# Designing a minibinder against a Breznakia GNAT family N-acyltransferase

The surface this binder covers on the Breznakia GNAT family N-acyltransferase is mostly helical, with nonpolar side chains set among polar and charged ones. The binder has 77 residues and meets it with helices 1 and 3 and a loop near its C-terminus. All structures and binding outcomes here come from computation, and none from experiment.

Target sequence: MKFEIAIIQDLVELTELLENAKVEMETHHIYQWNQKYPNRNSIVNDIENEELYILKNDENQIVCMGTFTKNAIQGIQTKAVNDAIFIKRLIVKRDACGKGLSRELIDSFIKEKNIHDVDLYSCTNHTNIPMQKVLEKMNFVNIEAFTIKERTTYGPFYLYYMKAGEQIDK

Starting binder: NEQLDKLIYVLELFIPQVKDEKDKAMLQGHLDALYKIRAEGLTPKSEKYVNFVAKFLVKFMKADFDAYGAGPWPKKQ

Predicted complex (target, then binder):
């Protein structure tokens, strides 16, 4: 897999990957996102901020995406230190699932940025069991349950935490 | 060139959504220049121009969405 920062040329493919993931979540009753959010503008913002990273296969197709940002998740009580990284909009293409691509993306980001002793956060809804298992296999720990104001009907979201750089891939 | 083709396609999809006629005309000017570059072949000078258009476009799209709201992106069926 090739690890790259996303550019505006990737917009159409990334938008399709995002919208397909939203359909898959709805089909499996995973209450994470809705029709309004995230969207194409979310991708444009992430690209403009230089925070969106991707994995491409040998056919140059995008199979994994994720946003790595210093902007905290709305509604958490946990107080992140400076330089904490929040992983948002983590998506693996459906036909590429079960191959450890979320782990590969995060590990590649850690390596690319030469990250040591940096707090990593991610969150997922209580219904998103597959993502919870992915995070737990990567040694993230569930440290908080919280609600998101615009999605209170989705029930609690879980905040996951890991210290980067000290426990790299086993 | 795959990246040039992808940039052209983003512009082709976005330009019809642009509300300001002067902005639309300016973006069409960039698109027309990209068509010429595709037909003539990339050079180091034109590659720098293509990269400029790509960086400009992401900033323009963000500002346009902030000002006017984003319409739905065309869907595949």
């Amino acid at each position: 897999m090739k690890f790259e920062i996303a550019i505006i040329q990737d917009l159409v493919e990334l938008t399709e990957l995002l919208e397909n993931a939203k359909v898959e979540m709805e089909t499996h009753h995973i209450y994470q996102w809705n029709q309004k959010y995230p969207n194409r503008n979310s991708i444009v913002n992430d690209i403009e901020n230089e925070e969106l990273y991707i994995l491409k296969n040998d056919e140059n197709q995008i199979v994994c995406m994720g946003t790595f940002t210093k902007n905290a998740i709305q509604g958490i009580q946990t107080k992140a230190v400076n330089d904490a990284i929040f992983i948002k909009r983590l998506i693996v293409k459906r036909d590429a699932c079960g191959k450890g691509l979320s782990r590969e993306l995060i590990d590649s980001f850690i390596k690319e940025k030469n990250i040591h002793d940096v707090d990593l956060y991610s969150c997922t809804n209580h219904t998103n069991i597959p993502m919870q298992k992915v995070l737990e296999k990567m040694n993230f720990v569930n440290i908080e349950a919280f609600t998101i104001k615009e999605r209170t009907t989705y029930g609690p979201f879980y905040l996951y935490y890991m210290k980067a750089g000290e426990q790299i891939d086993k | 060139n795959e990246q040039l083709d992808k940039l052209i396609y983003v512009l082709e999809l976005f330009i019809p959504q642009v509300k300001d006629e002067k902005d639309k005309a300016m973006l069409q000017g960039h698109l027309d220049a990209l068509y010429k570059i595709r037909a003539e072949g990339l050079t180091p000078k034109s590659e720098k121009y293509v990269n400029f258009v790509a960086k400009f476009l992401v900033k323009f799209m963000k500002a346009d969405f902030d000002a006017y709201g984003a319409g739905p992106w065309p869907k595949k069926q």

Each round mutates the current lead, meaning the best design so far, and is compared with it.

## Round 1: Phe65Trp

Binder Phe65, on helix 3, packs against the target's Arg40, Asn41 and Val44. Against this target, Phe65Trp makes for a worse predicted binder, so the starting design stays.

Tryptophan keeps only the contact with target Asn41. In this pose, the larger ring probably cannot fit where phenylalanine does.

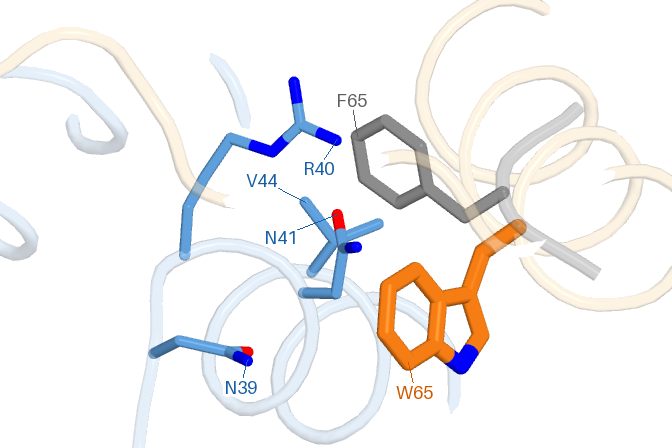
Phe65Trp is shown near target Asn39, Arg40, Asn41 and Val44, with the old side chain in gray, the new one in orange and target residues in blue. Each close-up shows one of several predicted models, with close polar atoms joined by dashes; the discussion ignores those that don't recur across predictions.

## Round 2: Lys59His

Binder Lys59, also on helix 3, only grazes target Glu48. After Lys59His, the binder is predicted to hold on far more loosely than the current lead, and the mutation is dropped.

No reliable bound arrangement emerges. Histidine is shorter and mostly uncharged, so it may forfeit an attraction to the glutamate, though so light a contact hardly explains the size of the loss.

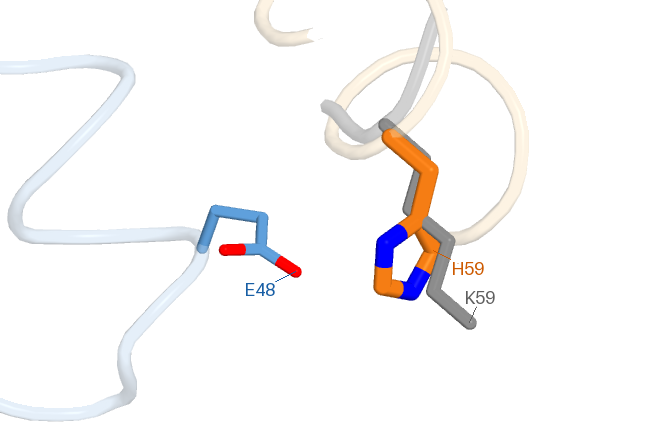
Lys59His is shown beside target Glu48.

## Round 3: Gln17Glu, Ala70Glu, Lys75Asn

Gln17, on binder helix 1, hydrogen-bonds to target Arg40. In the binder's loop, Ala70 brushes that arginine and Lys75 has no lasting partner. With Gln17Glu, Ala70Glu and Lys75Asn, the binder appears in the model to bind more tightly, and all three are carried forward.

Glu17 forms a salt bridge with target Arg40, while Glu70 and Asn75 make no steady contact. The pose shifts: binder Trp73 leaves target Thr15 and Arg40 and picks up Tyr37, and binder Phe65 also loses Arg40. The new charge pair is a plausible cause of the gain, but this round does not isolate it.

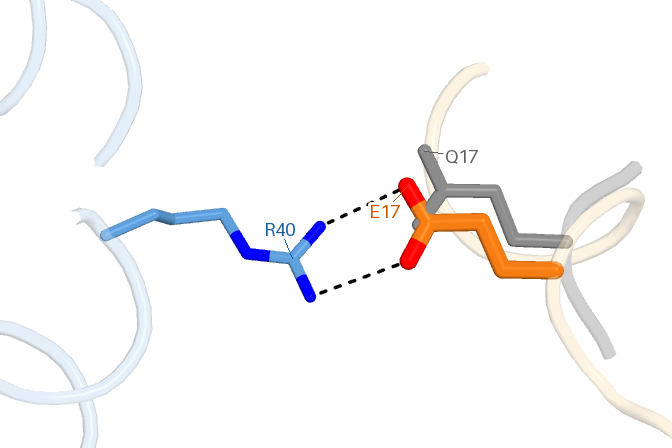
Gln17Glu is shown with target Arg40.

## Round 4: Tyr9His, Phe65Trp, Gly71Pro

Binder Tyr9, on helix 1, rests on target Val12. Binder Phe65 now packs only on target Asn41, and Gly71 in the loop has no steady contact. The computed effect of Tyr9His, Phe65Trp and Gly71Pro is favorable for binding, and this becomes the current lead.

His9 and Trp65 keep their predecessors' partners, and Pro71 gains none. The pose moves again, bringing binder Pro72 onto target Tyr37 and binder Trp73 onto target Arg151. Proline may stiffen the loop helpfully, and tryptophan may cost less than in round 1 because phenylalanine's other contacts are already gone. No single mutation can take the credit.

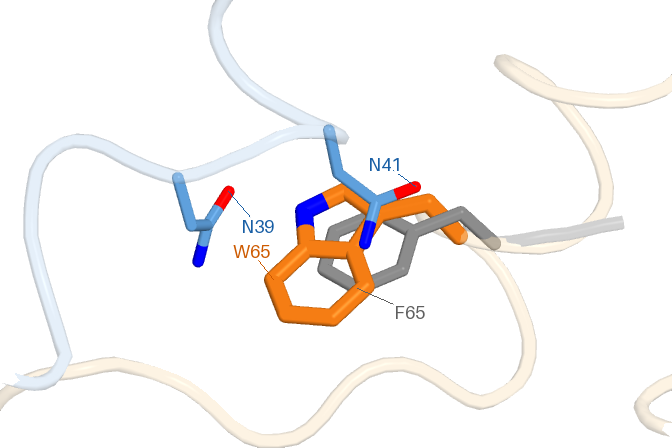
Phe65Trp is shown near target Asn39 and Asn41.

## Round 5: Gln3Glu, Glu17Lys, Met61Phe

Binder Gln3, on helix 1, lightly touches target Ile7 and Gln9, and Glu17 pairs with target Arg40. Met61, on helix 3, packs against target Ile8, Leu11 and Val44. Together, Gln3Glu, Glu17Lys and Met61Phe make for a far worse predicted binder and are discarded.

The model finds no convincing pose. Lysine would put a positive charge next to the arginine, and a rigid ring may not fit where flexible methionine does. Either could contribute, as could the change at position 3.

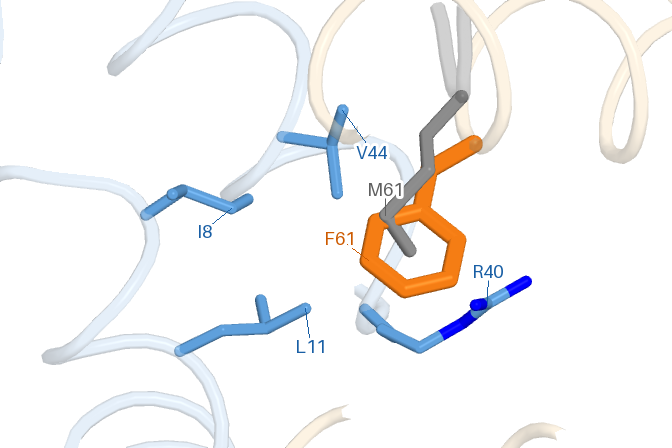
Met61Phe is shown among target Ile8, Leu11, Arg40 and Val44.

## Round 6: Phe14Glu, Ala54Glu, Val58Pro

Phe14, on binder helix 1, grazes target Arg40. On helix 3, Ala54 brushes target Ile8 and Gln9, while Val58 packs on target Ile8, Ile47 and Glu48. After Phe14Glu, Ala54Glu and Val58Pro, the expected grip is far looser than the current lead's, so none is kept.

There is no dependable pose to inspect. Proline lacks the backbone NH a helix needs and may distort helix 3 at the interface. The glutamates also put charge into previously nonpolar positions.

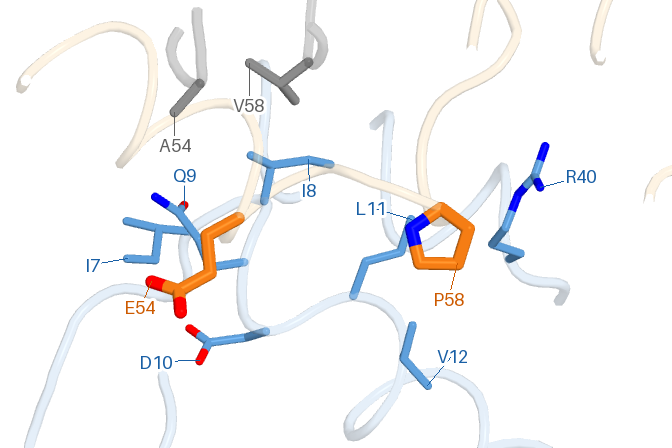
Val58Pro and Ala54Glu are laid onto the earlier design's pose, near target Ile7 through Val12 and Arg40.

## Round 7: Pro72Ala

Pro72, in the binder's loop, lies against target Lys36 and Tyr37. With Pro72Ala, the binder appears in the model to bind about as tightly, and the current lead keeps its proline.

Alanine retains both contacts and adds a backbone hydrogen bond to target Asn34. That bond may offset some lost rigidity, or the ring may simply matter little in this design.

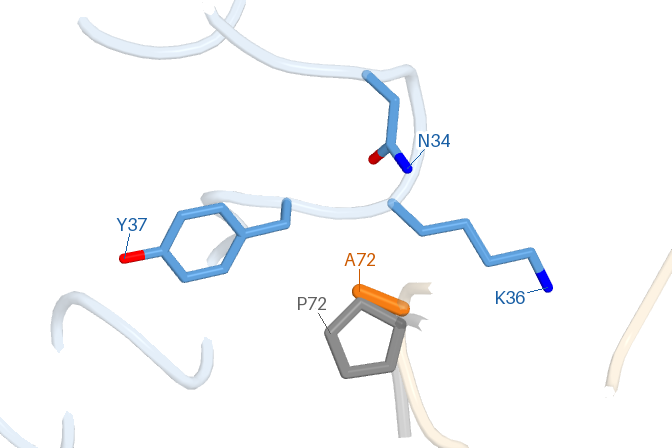
Pro72Ala is shown with target Asn34, Lys36 and Tyr37.

## Round 8: Gln3Val

Binder Gln3 sits at the edge of the interface, just reaching target Ile7 and Gln9. The computed effect of Gln3Val is strongly unfavorable for binding, and glutamine stays.

Valine actually packs against target Gln9, so the contacts do not explain the loss. An added contact is no guarantee of a better design.

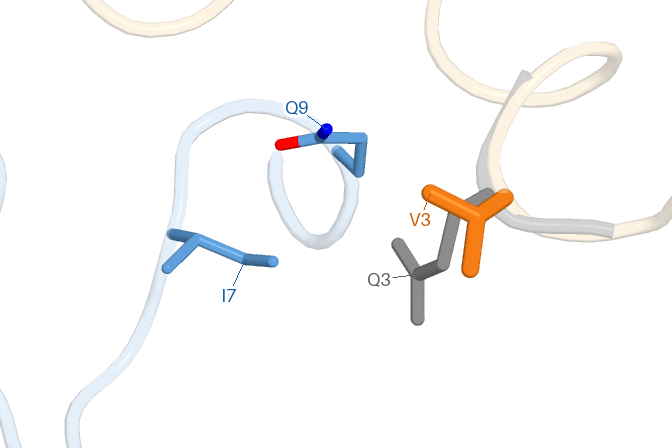
Gln3Val is shown beside target Ile7 and Gln9.

## Round 9: Gln3Asp, Val10Gly, Glu70Arg

On binder helix 1, Gln3 skims target Ile7 and Gln9, and Val10 packs on target Leu11. Binder Glu70 now brushes target Lys36. Against the target, Gln3Asp, Val10Gly and Glu70Arg make for a far worse predicted binder, leaving the current lead in place.

No trustworthy pose is found. Glycine removes the side chain covering the leucine and tends to destabilize helices, while arginine may repel target Lys36. Their effects cannot be separated from that of Gln3Asp.

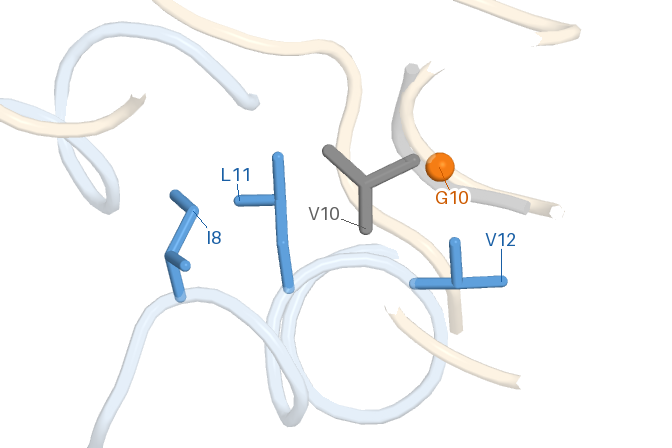
Val10Gly is laid onto the earlier design's pose, near target Ile8, Leu11 and Val12.

## Round 10: Leu57Gln, Met61Glu, Trp73Lys

On binder helix 3, Leu57 grazes target Ile8, and Met61 packs on target Ile8, Leu11 and Val44. Binder Trp73 lies against target Asn34, Tyr37, Glu150 and Arg151. After Leu57Gln, Met61Glu and Trp73Lys, the binder is predicted to hold on far more loosely, and the set is dropped.

The complex has no well-defined arrangement. Burying glutamate against nonpolar side chains is costly, which makes Met61Glu a reasonable suspect, though it is not tested alone.

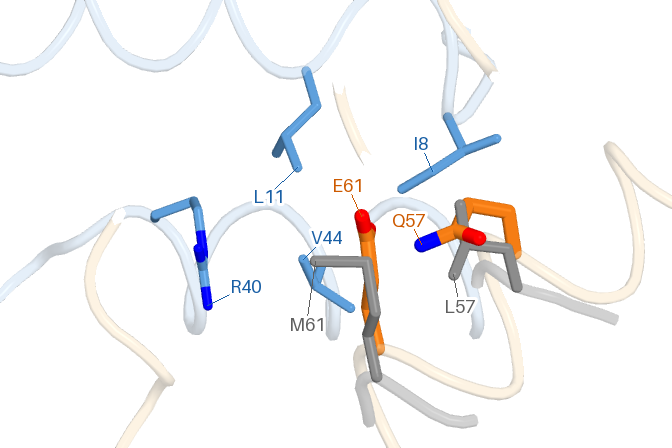
Met61Glu and Leu57Gln are laid onto the earlier design's pose, near target Ile8, Leu11, Arg40 and Val44.

## Round 11: Gln3His, Phe14Val, Leu57Phe

These binder positions all make glancing contact: Gln3 with target Ile7 and Gln9, Phe14 with target Arg40, and Leu57 with target Ile8. With Gln3His, Phe14Val and Leu57Phe, the modelled binding is far weaker, so the current lead stands.

His3 and Val14 remain marginal, and Phe57 packs on target Ile8. Binder Asn75 gains a hydrogen bond to target Lys88, while binder Lys59 loses the packing it has by now acquired on target Glu48. These modest changes do not readily account for so large a drop.

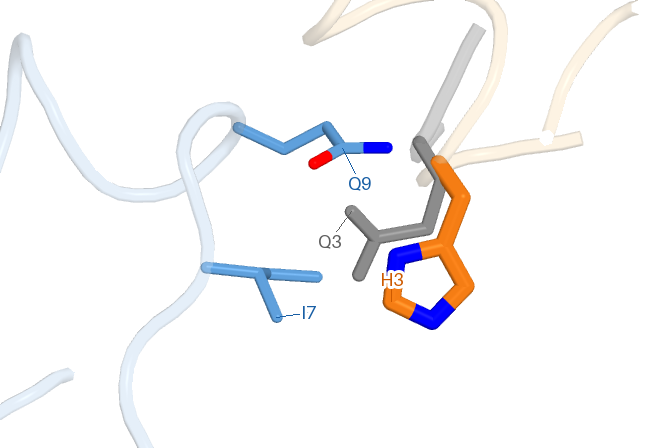
Gln3His is shown beside target Ile7 and Gln9.

## Round 12: Glu17Met, Pro72Asn, Lys76Arg

Binder Glu17 bridges to target Arg40, Pro72 rests on target Lys36 and Tyr37, and Lys76 in the loop has no regular partner. The computed effect of Glu17Met, Pro72Asn and Lys76Arg is unfavorable for binding, and they are not kept.

Met17 barely reaches the arginine, and Asn72 only skims target Asn39, Asn41, Ser42 and Asn45. Arg76 packs on target Tyr37 and makes backbone hydrogen bonds with it and target Arg89. Binder Gln77 gains target Cys123, while Trp73 loses target Arg151. The new tail contacts may be too little to repay the lost salt bridge and loop packing.

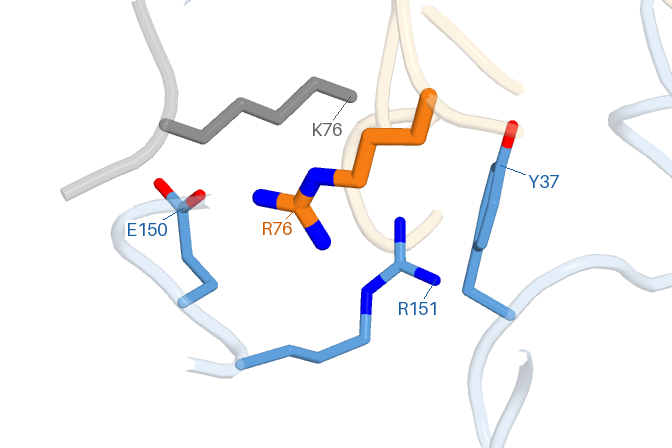
Lys76Arg is shown near target Tyr37, Glu150 and Arg151, with the old binder laid onto the new pose.

## Round 13: Trp73Asn

Trp73, in the binder's loop, spreads across target Asn34, Tyr37, Glu150 and Arg151. Against the target, Trp73Asn makes for a better predicted binder, and it becomes the current lead.

Asn73 itself only brushes target Asn45, but its neighbors rearrange. Binder Trp65 gains target Ser42, Pro71 settles on target Lys36 and Tyr37, and Pro72 trades packing on Tyr37 for a backbone hydrogen bond to it. Removing the bulky ring probably lets the surrounding residues seat better. Lysine here in round 10 came with other mutations, so it does not test that idea.

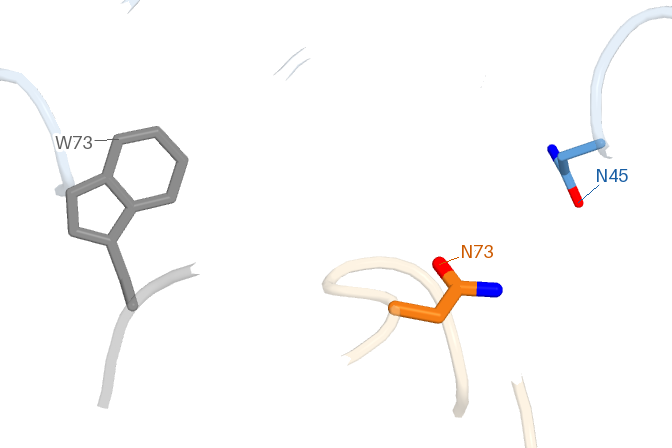
Trp73Asn is shown near target Asn45, with the old binder laid onto the new pose.

## Round 14: Glu17Asp, Pro71Leu, Pro72Ala

Binder Glu17 pairs with target Arg40, Pro71 packs on target Lys36 and Tyr37, and Pro72 makes its backbone hydrogen bond to Tyr37. After Glu17Asp, Pro71Leu and Pro72Ala, the expected hold is far looser than the current lead's, and all are discarded.

Asp17 keeps the charge but scarcely touches the arginine, probably because it is one carbon shorter. Leu71 and Ala72 have no steady contacts, binder His9 loses target Val12, and Trp65 loses target Ser42. Pro72Ala was neutral in round 7, but the loop sat differently then and still had Pro71.

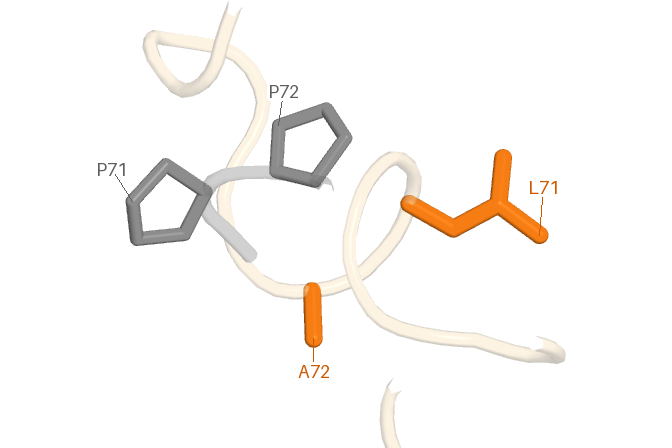
Pro71Leu and Pro72Ala are shown with the old binder laid onto the new pose, and no target residue is close enough to be drawn.

## Round 15: Gln3Arg, Lys36Glu, Trp65Leu

Binder Gln3 grazes target Ile7 and Gln9, and the binder's own Lys36, on helix 2, has no steady contact. Trp65 covers target Tyr37, Asn41, Ser42 and Asn45. With Gln3Arg, Lys36Glu and Trp65Leu, the binder appears in the model to bind less tightly, so the current lead stays.

Arg3 packs on target Ile7, Glu36 finds no partner, and Leu65 keeps only target Asn41. As the pose shifts, binder Glu2 hydrogen-bonds to target Asn60 and binder Lys6 forms a salt bridge with target Glu13. However, binder Lys59 and Pro71 lose their packing. Leucine may be too small for the surface tryptophan covers in this pose.

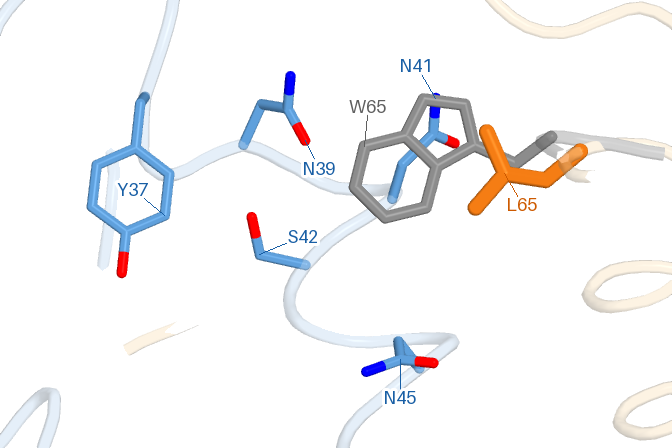
Trp65Leu is shown with target Tyr37, Asn39, Asn41, Ser42 and Asn45.

## Round 16: Phe14Tyr, Lys62Gln, Pro72Val

Binder Phe14 brushes target Arg40, Lys62 on helix 3 packs on target Asn45 and Glu48, and Pro72 has its backbone bond to target Tyr37. The computed effect of Phe14Tyr, Lys62Gln and Pro72Val is unfavorable for binding, and none is kept.

Tyr14 stays marginal and Val72 has no lasting contact. Gln62 packs on target Asn45 and hydrogen-bonds to its backbone, but lets go of Glu48. In the shifted pose, binder Lys6 approaches the like-charged target Lys56. Binder Lys59, Trp65 and Pro71 lose target Glu48, Ser42 and Lys36, respectively. Losing both lysine contacts with Glu48 and loosening the loop could each contribute.

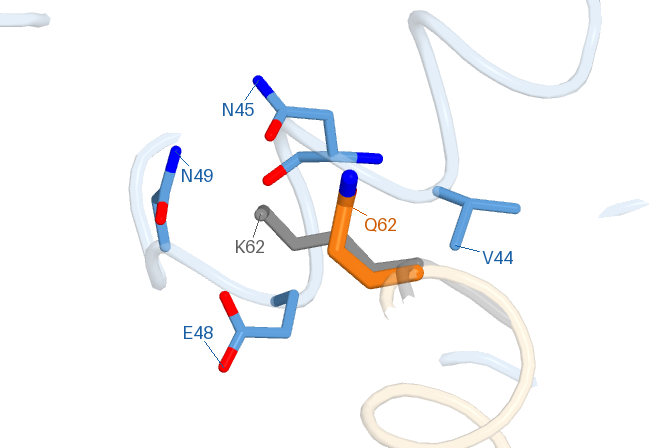
Lys62Gln is shown with target Val44, Asn45, Glu48 and Asn49.

## The best design and what this target wants

The best design is the one from round 13, carrying Tyr9His, Gln17Glu, Phe65Trp, Ala70Glu, Gly71Pro, Trp73Asn and Lys75Asn. It is predicted to bind far better than the start, with a confidently modelled interface.

Final binder: NEQLDKLIHVLELFIPEVKDEKDKAMLQGHLDALYKIRAEGLTPKSEKYVNFVAKFLVKFMKADWDAYGEPPNPNKQ

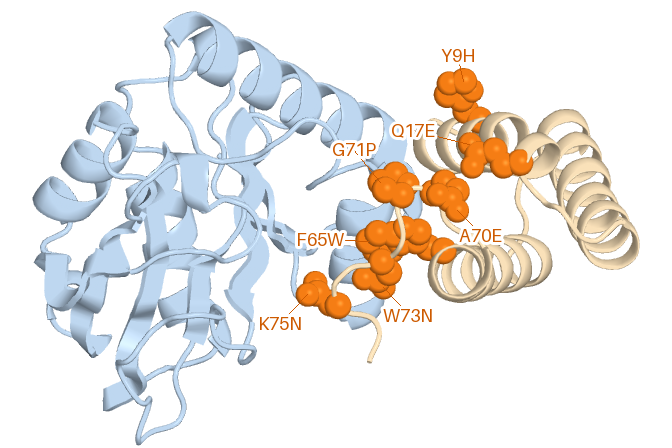
The whole final complex is shown with the target in pale blue, the binder in pale orange and the side chains that differ from the start as orange spheres.

The predictions favor keeping nonpolar side chains over the target's hydrophobic patch: binder Val10 on Leu11, Val58 on Ile8 and Ile47, and flexible Met61 on Leu11 and Val44. Alongside, binder Lys6 and Leu7 pack on target Gln9, and His9 on target Val12. Around the patch they favor complementary charges with enough reach, namely Glu17 for target Arg40, and Lys59 and Lys62 beside target Glu48.

Near target Tyr37, they favor binder Pro71, Pro72 and Pro74 against the target, with the smaller, polar asparagine in place of tryptophan at 73. In that setting, a broad ring at binder position 65 also covers target Asn41, Ser42 and Asn45, although the same tryptophan is unfavorable in the starting design.

The predictions argue against proline or glycine in the contacting helices, charge or a rigid ring at binder position 61, and replacing Glu17, though that evidence comes from combined mutations. They also warn against treating light contacts as free to change, since Gln3Val and Lys59His each cause a large predicted loss alone.